Client: The target is a DUF600 family protein from Nocardiopsaceae: MDTSRQEELVREMALEILEGAPDGWTAMNYRYEHIGRAGASENLVTFENGEIKRKRHPRSVMKKAISLKEGMHQEGKGTWLSMELTITQPGRFKVEFNYDKNTSIHPLPPLPGGYAYELEKYPRDPEYIPDWLQEKLRQAQGE

The starting nanobody, numbered sequentially along its chain, is: QVQLQESGGGLVQPGGSLRLSCAASGTFVLILTLGWYRQAPGKERELVASISIKGKTKYAESVEGRFTISRDNVKNTLYLQMNSLKPEDTAMYYCRDDDRGSWGQGTQVTVSS

Predicted structure:
Amino acid sequence: MDTSRQEELVREMALEILEGAPDGWTAMNYRYEHIGRAGASENLVTFENGEIKRKRHPRSVMKKAISLKEGMHQEGKGTWLSMELTITQPGRFKVEFNYDKNTSIHPLPPLPGGYAYELEKYPRDPEYIPDWLQEKLRQAQGE
Amino acid sequence: QVQLQESGGGLVQPGGSLRLSCAASGTFVLILTLGWYRQAPGKERELVASISIKGKTKYAESVEGRFTISRDNVKNTLYLQMNSLKPEDTAMYYCRDDDRGSWGQGTQVTVSS
């Protein structure tokens, strides 16, 4: 998947989130994590009065995030584990992809076998496997 | 930066119709409110119609019922359907990104016998 197609998908995700935005929003933060077979998402909306509320987003946004993860796979480098899409007034968006930080939006983190499955599906050369992820792989082998 | 390009202007008889288009482009931006503005010779630029990304519309009293604003959020394109045109609709028509204050170059609409 080339950079132009990635930007298109991110823009479409931002549009879908924005179309569902409640009145009075000033920022929206969409996070999506996909490790192995486990996916989780969160949409937080910041309002003019400073309140932050969790809101639903269309299921099609998650499908686009999955397509991005698959399409951004690079041989020997894997793919990203989570993404964050930020939308701010007036109509600006920013996307960040996390390949190597140990973060989670799951209430319960994936079991070590989930991380092993992730790297089975999207293999990484050793230089792209951070220490914390190597520990997860070791645990999956029988710990 | 947002770039805006209008098209669809021309010469038309009173009672006729025209459809204006505006193509908007920009990296990593969404345009929350797009508007059509017009300026007749010797007059100030005035709002004709605006539309939000959610489809909420606003019209000047002088065009309500005759003009219809619409947008395609995927293509990032703005439209103005102008029906029952009158000589007083003669003006240069501009597309505007109301979020950022960016203007297009304009397209001329002339309503004359």
């Amino acid at each position: 998947m080339d950079t132009s197609r990635q930007e298109e998908l991110v823009r479409e995700m931002a549009l879908e989130i924005l179309e569902g935005a409640p009145d009075g929003w000033t920022a929206m933060n969409y996070r999506y994590e996909h490790i192995g077979r486990a996916g989780a998402s969160e949409n937080l909306v910041t309002f003019e009065n400073g309140e932050i509320k969790r809101k639903r987003h269309p299921r099609s946004v998650m499908k686009k995030a999955i397509s991005l993860k698959e399409g951004m796979h690079q041989e020997g480098k894997g793919t990203w584990l989570s993404m964050e899409l930020t939308i701010t007034q007036p109509g600006r968006f920013k996307v960040e992809f996390n390949y190597d930080k140990n973060t989670s939006i799951h209430p319960l983190p994936p079991l070590p076998g989930g991380y092993a499955y992730e790297l089975e599906k999207y293999p990484r050369d050793p230089e792209y496997i951070p220490d914390w992820l190597q520990e997860k792989l070791r645990q999956a082998q029988g710990e | 930066q947002v770039q805006l390009q209008e098209s669809g202007g021309g010469l038309v008889q009173p009672g006729g119709s025209l459809r204006l288009s505006c193509a908007a482009s920009g990296t990593f931006v969404l345009i929350l409110t797009l508007g059509w503005y017009r300026q007749a010779p010797g007059k100030e630029r005035e709002l004709v119609a605006s539309i939000s990304i959610k489809g909420k519309t606003k019209y000047a009293e002088s065009v309500e019922g005759r003009f219809t604003i619409s947008r395609d959020n995927v293509k990032n394109t703005l439209y103005l359907q102008m029906n029952s045109l009158k000589p007083e609709d003669t003006a240069m028509y501009y597309c505007r990104d109301d979020d950022r204050g960016s203007w297009g170059q304009g397209t001329q609409v002339t309503v004359s016998s």

Consultant: Every structure and outcome here is computed, and none rests on a binding measurement.

Client: What does F28G do in the nanobody's CDR1?

Consultant: F28 lies against the target's F93, and their backbones share a hydrogen bond. The mutant is a far better predicted binder and becomes the running best. G28 keeps that bond, and the binder's T27 gains a backbone hydrogen bond to the target's R92. Glycine probably lets the loop settle more comfortably along this target strand.

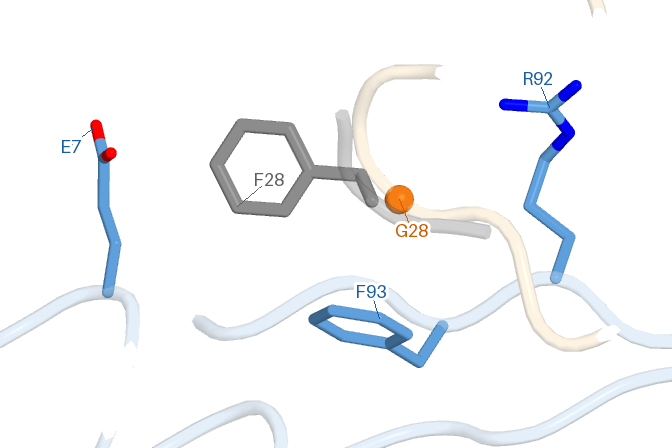
F28G near target residues E7, R92 and F93, with the old side chain gray, the new one orange and the target's residues blue. In every panel, a dashed line is a polar contact in that particular model; a bond that most other predictions lack is treated as absent in the text.

Client: And L34M, also in CDR1?

Consultant: L34 has no stable contact with the target. The mutant comes out level in the prediction, so leucine stays. M34 makes no lasting contact either, and a new hydrogen bond from the binder's K54 to the target's E19 backbone brings no evident benefit.

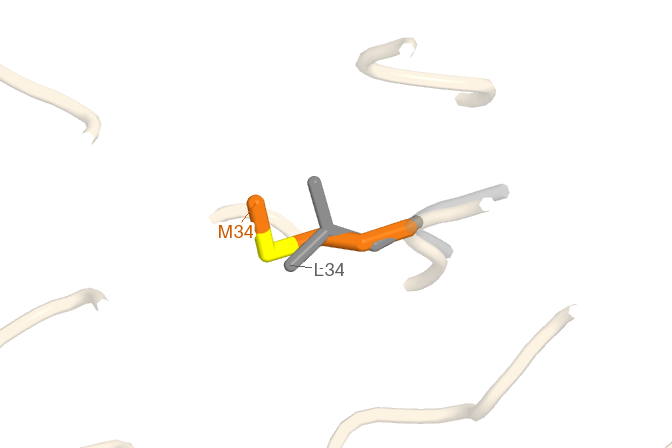
L34M, with no target residue near enough to draw.

Client: What about V29I?

Consultant: V29, in CDR1, hydrogen-bonds through its backbone to the target's R11. Predicted binding is essentially unchanged, and the running best stands. I29 makes the same bond, which presumably depends little on an extra side-chain carbon.

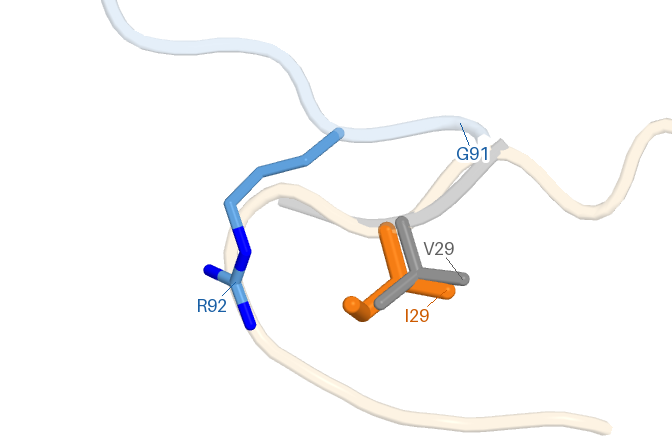
V29I beside target residues G91 and R92.

Client: How does I31P fare?

Consultant: I31, also in CDR1, holds no consistent contact with the target. This mutant comes out ahead in the prediction, so P31 joins G28 in the running best. The proline only grazes the target's G91, but the binder's L32 gains packing against the target's W25. Proline restricts the backbone and may hold its neighbors in a useful shape.

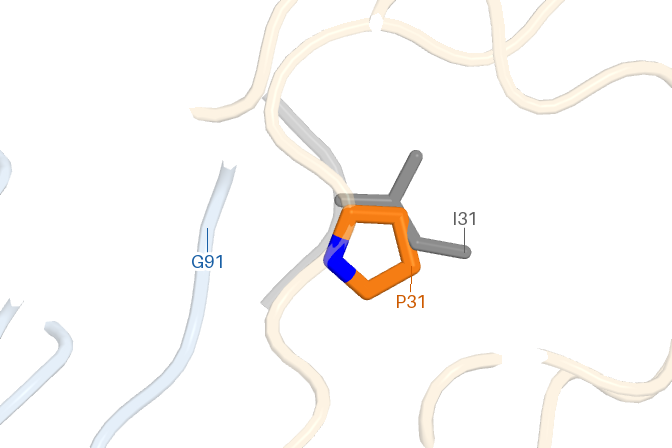
I31P beside target residue G91.

Client: What happens with L30R?

Consultant: CDR1's L30 nestles among the target's R11, L15, L18 and F93, with a backbone hydrogen bond to G91. The mutant is a far poorer predicted binder and is dropped. It cannot be placed reliably on the target, so its contacts are unknown. A positive charge is probably unwelcome in a largely hydrophobic site that already borders an arginine.

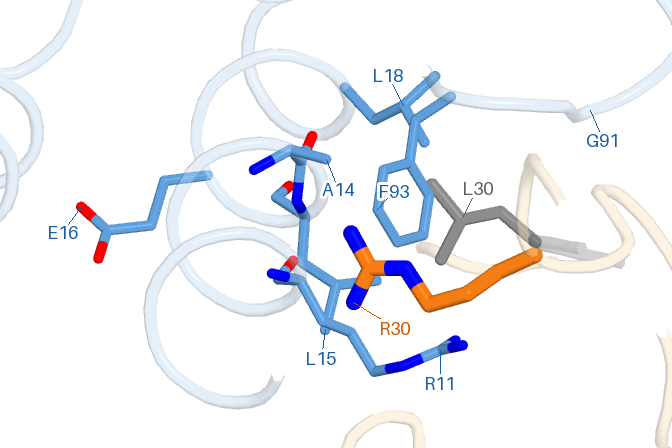
L30R laid onto the earlier design's pose, among target residues R11, A14, L15, E16, L18, G91 and F93.

Client: And K54A, in CDR2?

Consultant: K54 rests against the target's E19 and hydrogen-bonds to the backbone of A21. The mutant comes out behind in the prediction, so lysine stays. A54 has no lasting target contact, probably because it lacks both lysine's reach and its hydrogen-bonding tip.

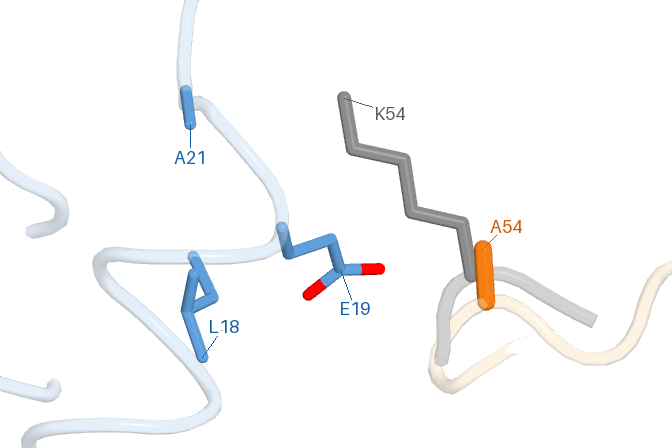
K54A near target residues L18, E19 and A21.

Client: What does L32E do?

Consultant: L32, in CDR1, fits against the target's L18, W25, P90 and G91. The prediction puts this mutant far behind, and leucine is kept. E32 merely brushes the target's L18, W25, Q89 and G91, while the binder's K54 loses its bond to A21. A carboxylate likely prefers water to this nonpolar patch, loosening the surrounding interface.

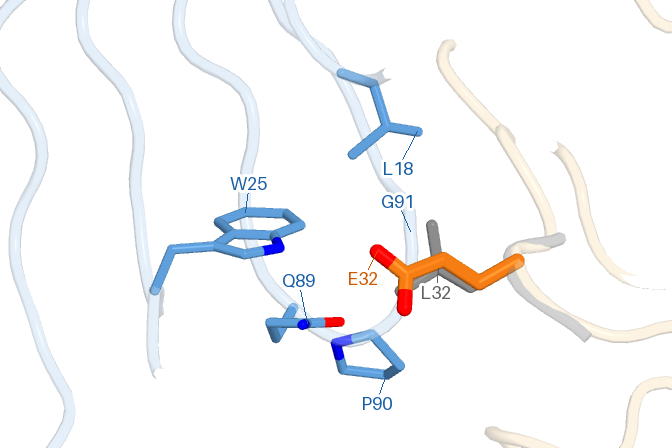
L32E among target residues L18, W25, Q89, P90 and G91.

Client: What about D99P, in CDR3?

Consultant: D99 touches the target's P90 only lightly. The mutant is a poorer predicted binder and is set aside. P99 makes no persistent contact. So small a loss hardly explains the result; proline may also bend CDR3 unfavorably.

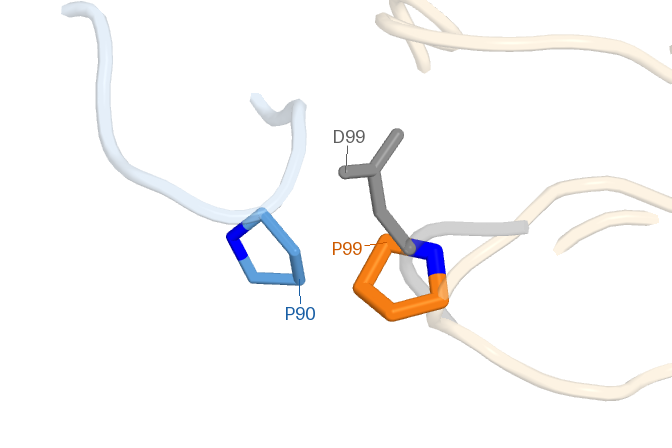
D99P beside target residue P90.

Client: How does G28V compare?

Consultant: G28 contributes its backbone hydrogen bond to the target's F93. With valine, the mutant comes out far behind in the prediction, and glycine stays. No trustworthy bound arrangement emerges. Valine branches right beside the backbone, which may obstruct the shape the loop needs here.

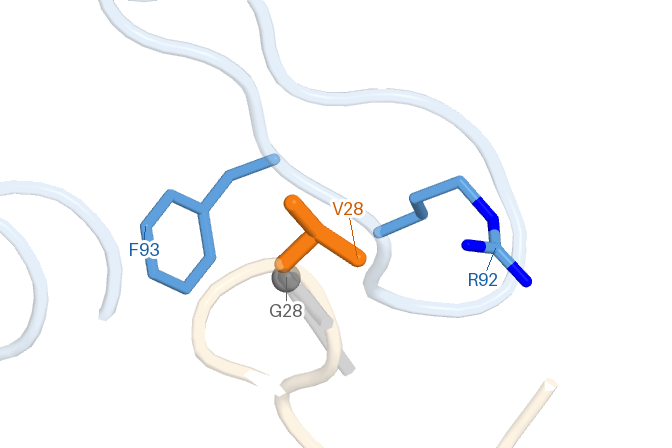
G28V near target residues R92 and F93.

Client: And G101E?

Consultant: G101, in CDR3, has no regular contact with the target. The prediction shows about a tie, leaving the running best as it is. E101 finds no steady partner either, so its charge probably remains in water.

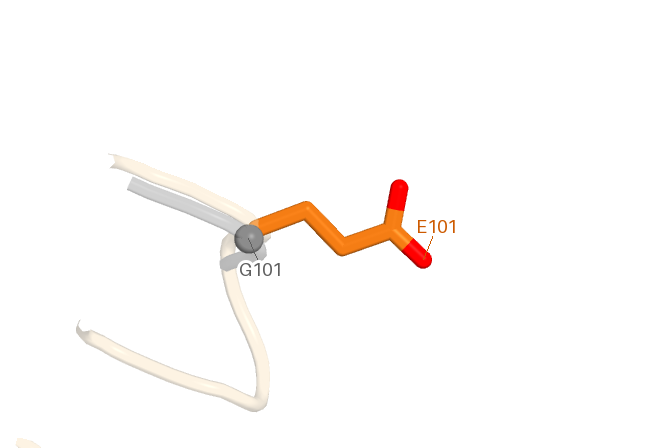
G101E, with no target residue within drawing range.

Client: What happens with G28P?

Consultant: This replaces the glycine that pairs with the backbone of the target's F93. The result is a far poorer predicted binder, which is not kept. P28 retains the bond and presses against F93, and the binder's L30 reaches the target's A14. However, the binder's V29 and R100 lose their hydrogen bonds to the target's R11 and G91, respectively. The rigidity that may help at position 31 seems to impose an awkward shape here.

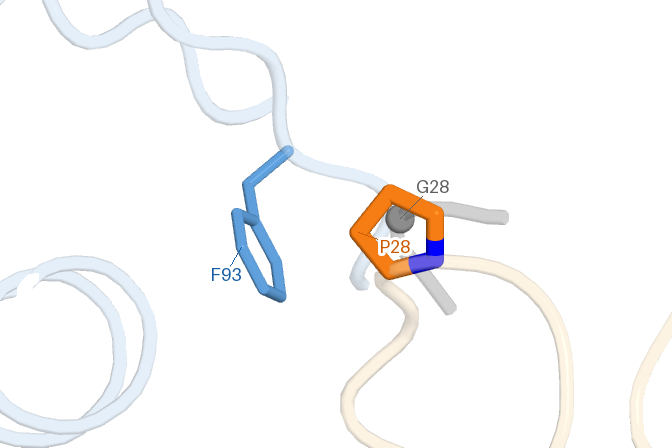
G28P beside target residue F93.

Client: What about G28D?

Consultant: Again the starting point is G28 and its backbone bond to the target's F93. The mutant comes out behind in the prediction, so glycine remains. D28 preserves the bond, leans on the target's R92 and forms a salt bridge with it, while the binder's L30 picks up the target's A14. These gains don't explain the outcome; perhaps accommodating a side chain costs more than the salt bridge returns.

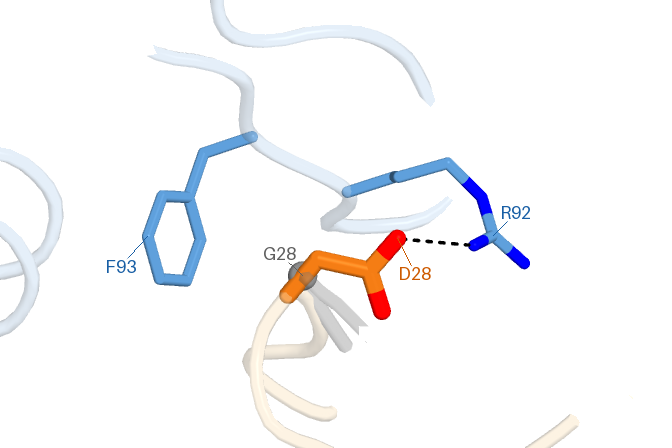
G28D near target residues R92 and F93.

Client: And G28L?

Consultant: G28 meets the target's F93 through backbone alone. Leucine makes a poorer predicted binder and is not carried forward. L28 keeps the bond and packs against F93, and the binder's L30 and I53 add contacts with the target's A14 and L18, respectively. The binder's R100 loses its bond to the target's G91. Since F, V, P, D and L all trail glycine, backbone freedom or close approach seems to matter more here than extra contacts.

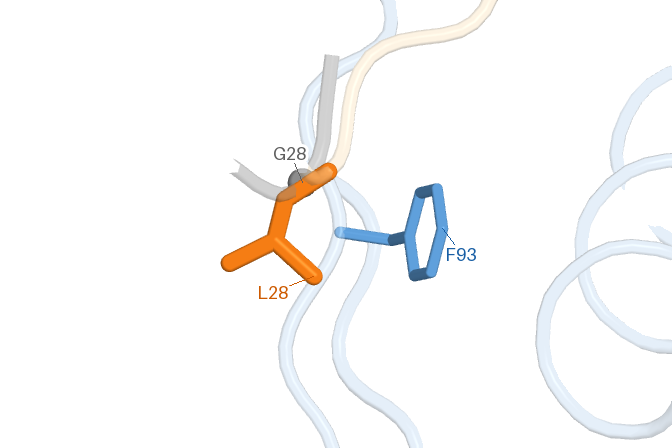
G28L beside target residue F93.

Client: What does L30I do?

Consultant: L30 sits against the target's R11, L15, L18 and F93 and bonds to the backbone of G91. This mutant is a better predicted binder and becomes the running best. I30 keeps those contacts and adds A14. The binder's I53 gains packing on the target's L18, and framework residue N73 gains a hydrogen bond to the target's E19, though the binder's V29 and R100 lose their bonds to R11 and G91. Unlike arginine, isoleucine keeps the site nonpolar, and its branching probably fits better than leucine's.

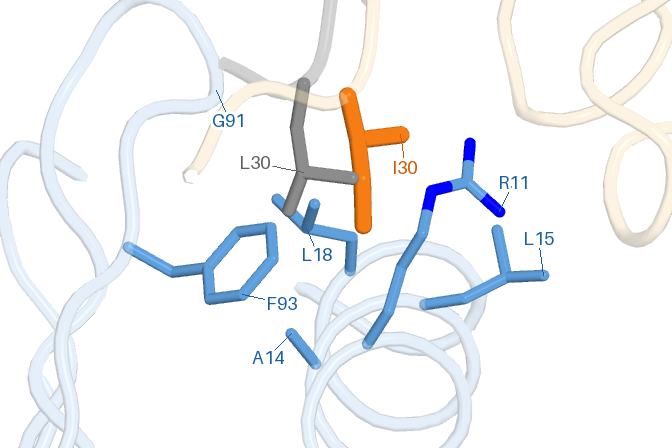
L30I among target residues R11, A14, L15, L18, G91 and F93.

Client: And I53L, in CDR2?

Consultant: I53 covers the target's L15 and L18. The mutant is about even in the prediction, so isoleucine stays. L53 covers the same residues and also reaches E19, suggesting that this helix surface accepts either hydrophobic shape.

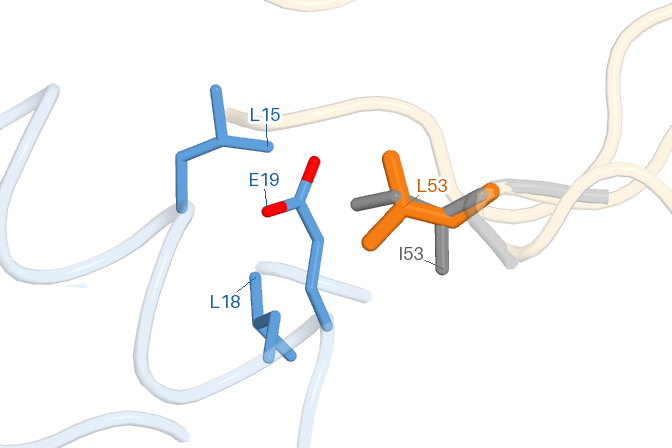
I53L against target residues L15, L18 and E19.

Client: Which design is best overall?

Consultant: F28G+I31P+L30I, a far better predicted binder than the starting nanobody, with a confidently modelled interface: QVQLQESGGGLVQPGGSLRLSCAASGTGVIPLTLGWYRQAPGKERELVASISIKGKTKYAESVEGRFTISRDNVKNTLYLQMNSLKPEDTAMYYCRDDDRGSWGQGTQVTVSS

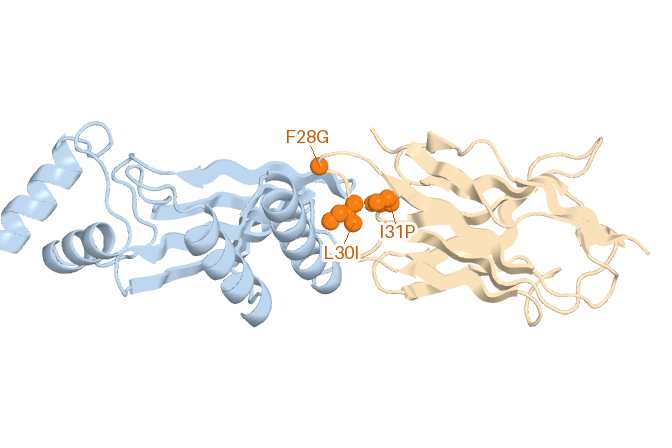
The whole final complex, with the target pale blue, the binder pale orange and the side chains that differ from the start as orange spheres.

Client: So what does this target want from a binder?

Consultant: The predictions favor a CDR1 that hydrogen-bonds to the target's backbone at G91 and F93 while covering the nearby nonpolar surface. That means glycine at binder position 28, isoleucine at 30 against the target's A14, L15, L18 and F93, proline at 31, and leucine at 32 against the target's L18, P90 and G91. In CDR2, they favor isoleucine or leucine at 53 and a long lysine at 54 reaching the target's E19 and A21.

The binder's N73, V74 and N76 also engage the target's R11, and R100 meets its P90, though no substitution tests them. Binder positions 29, 34 and 101 tolerate the substitutions tried without gain. The predictions disfavor arginine at 30, glutamate at 32, alanine at 54, proline at 99, and every side chain tried at 28, even one that adds a salt bridge.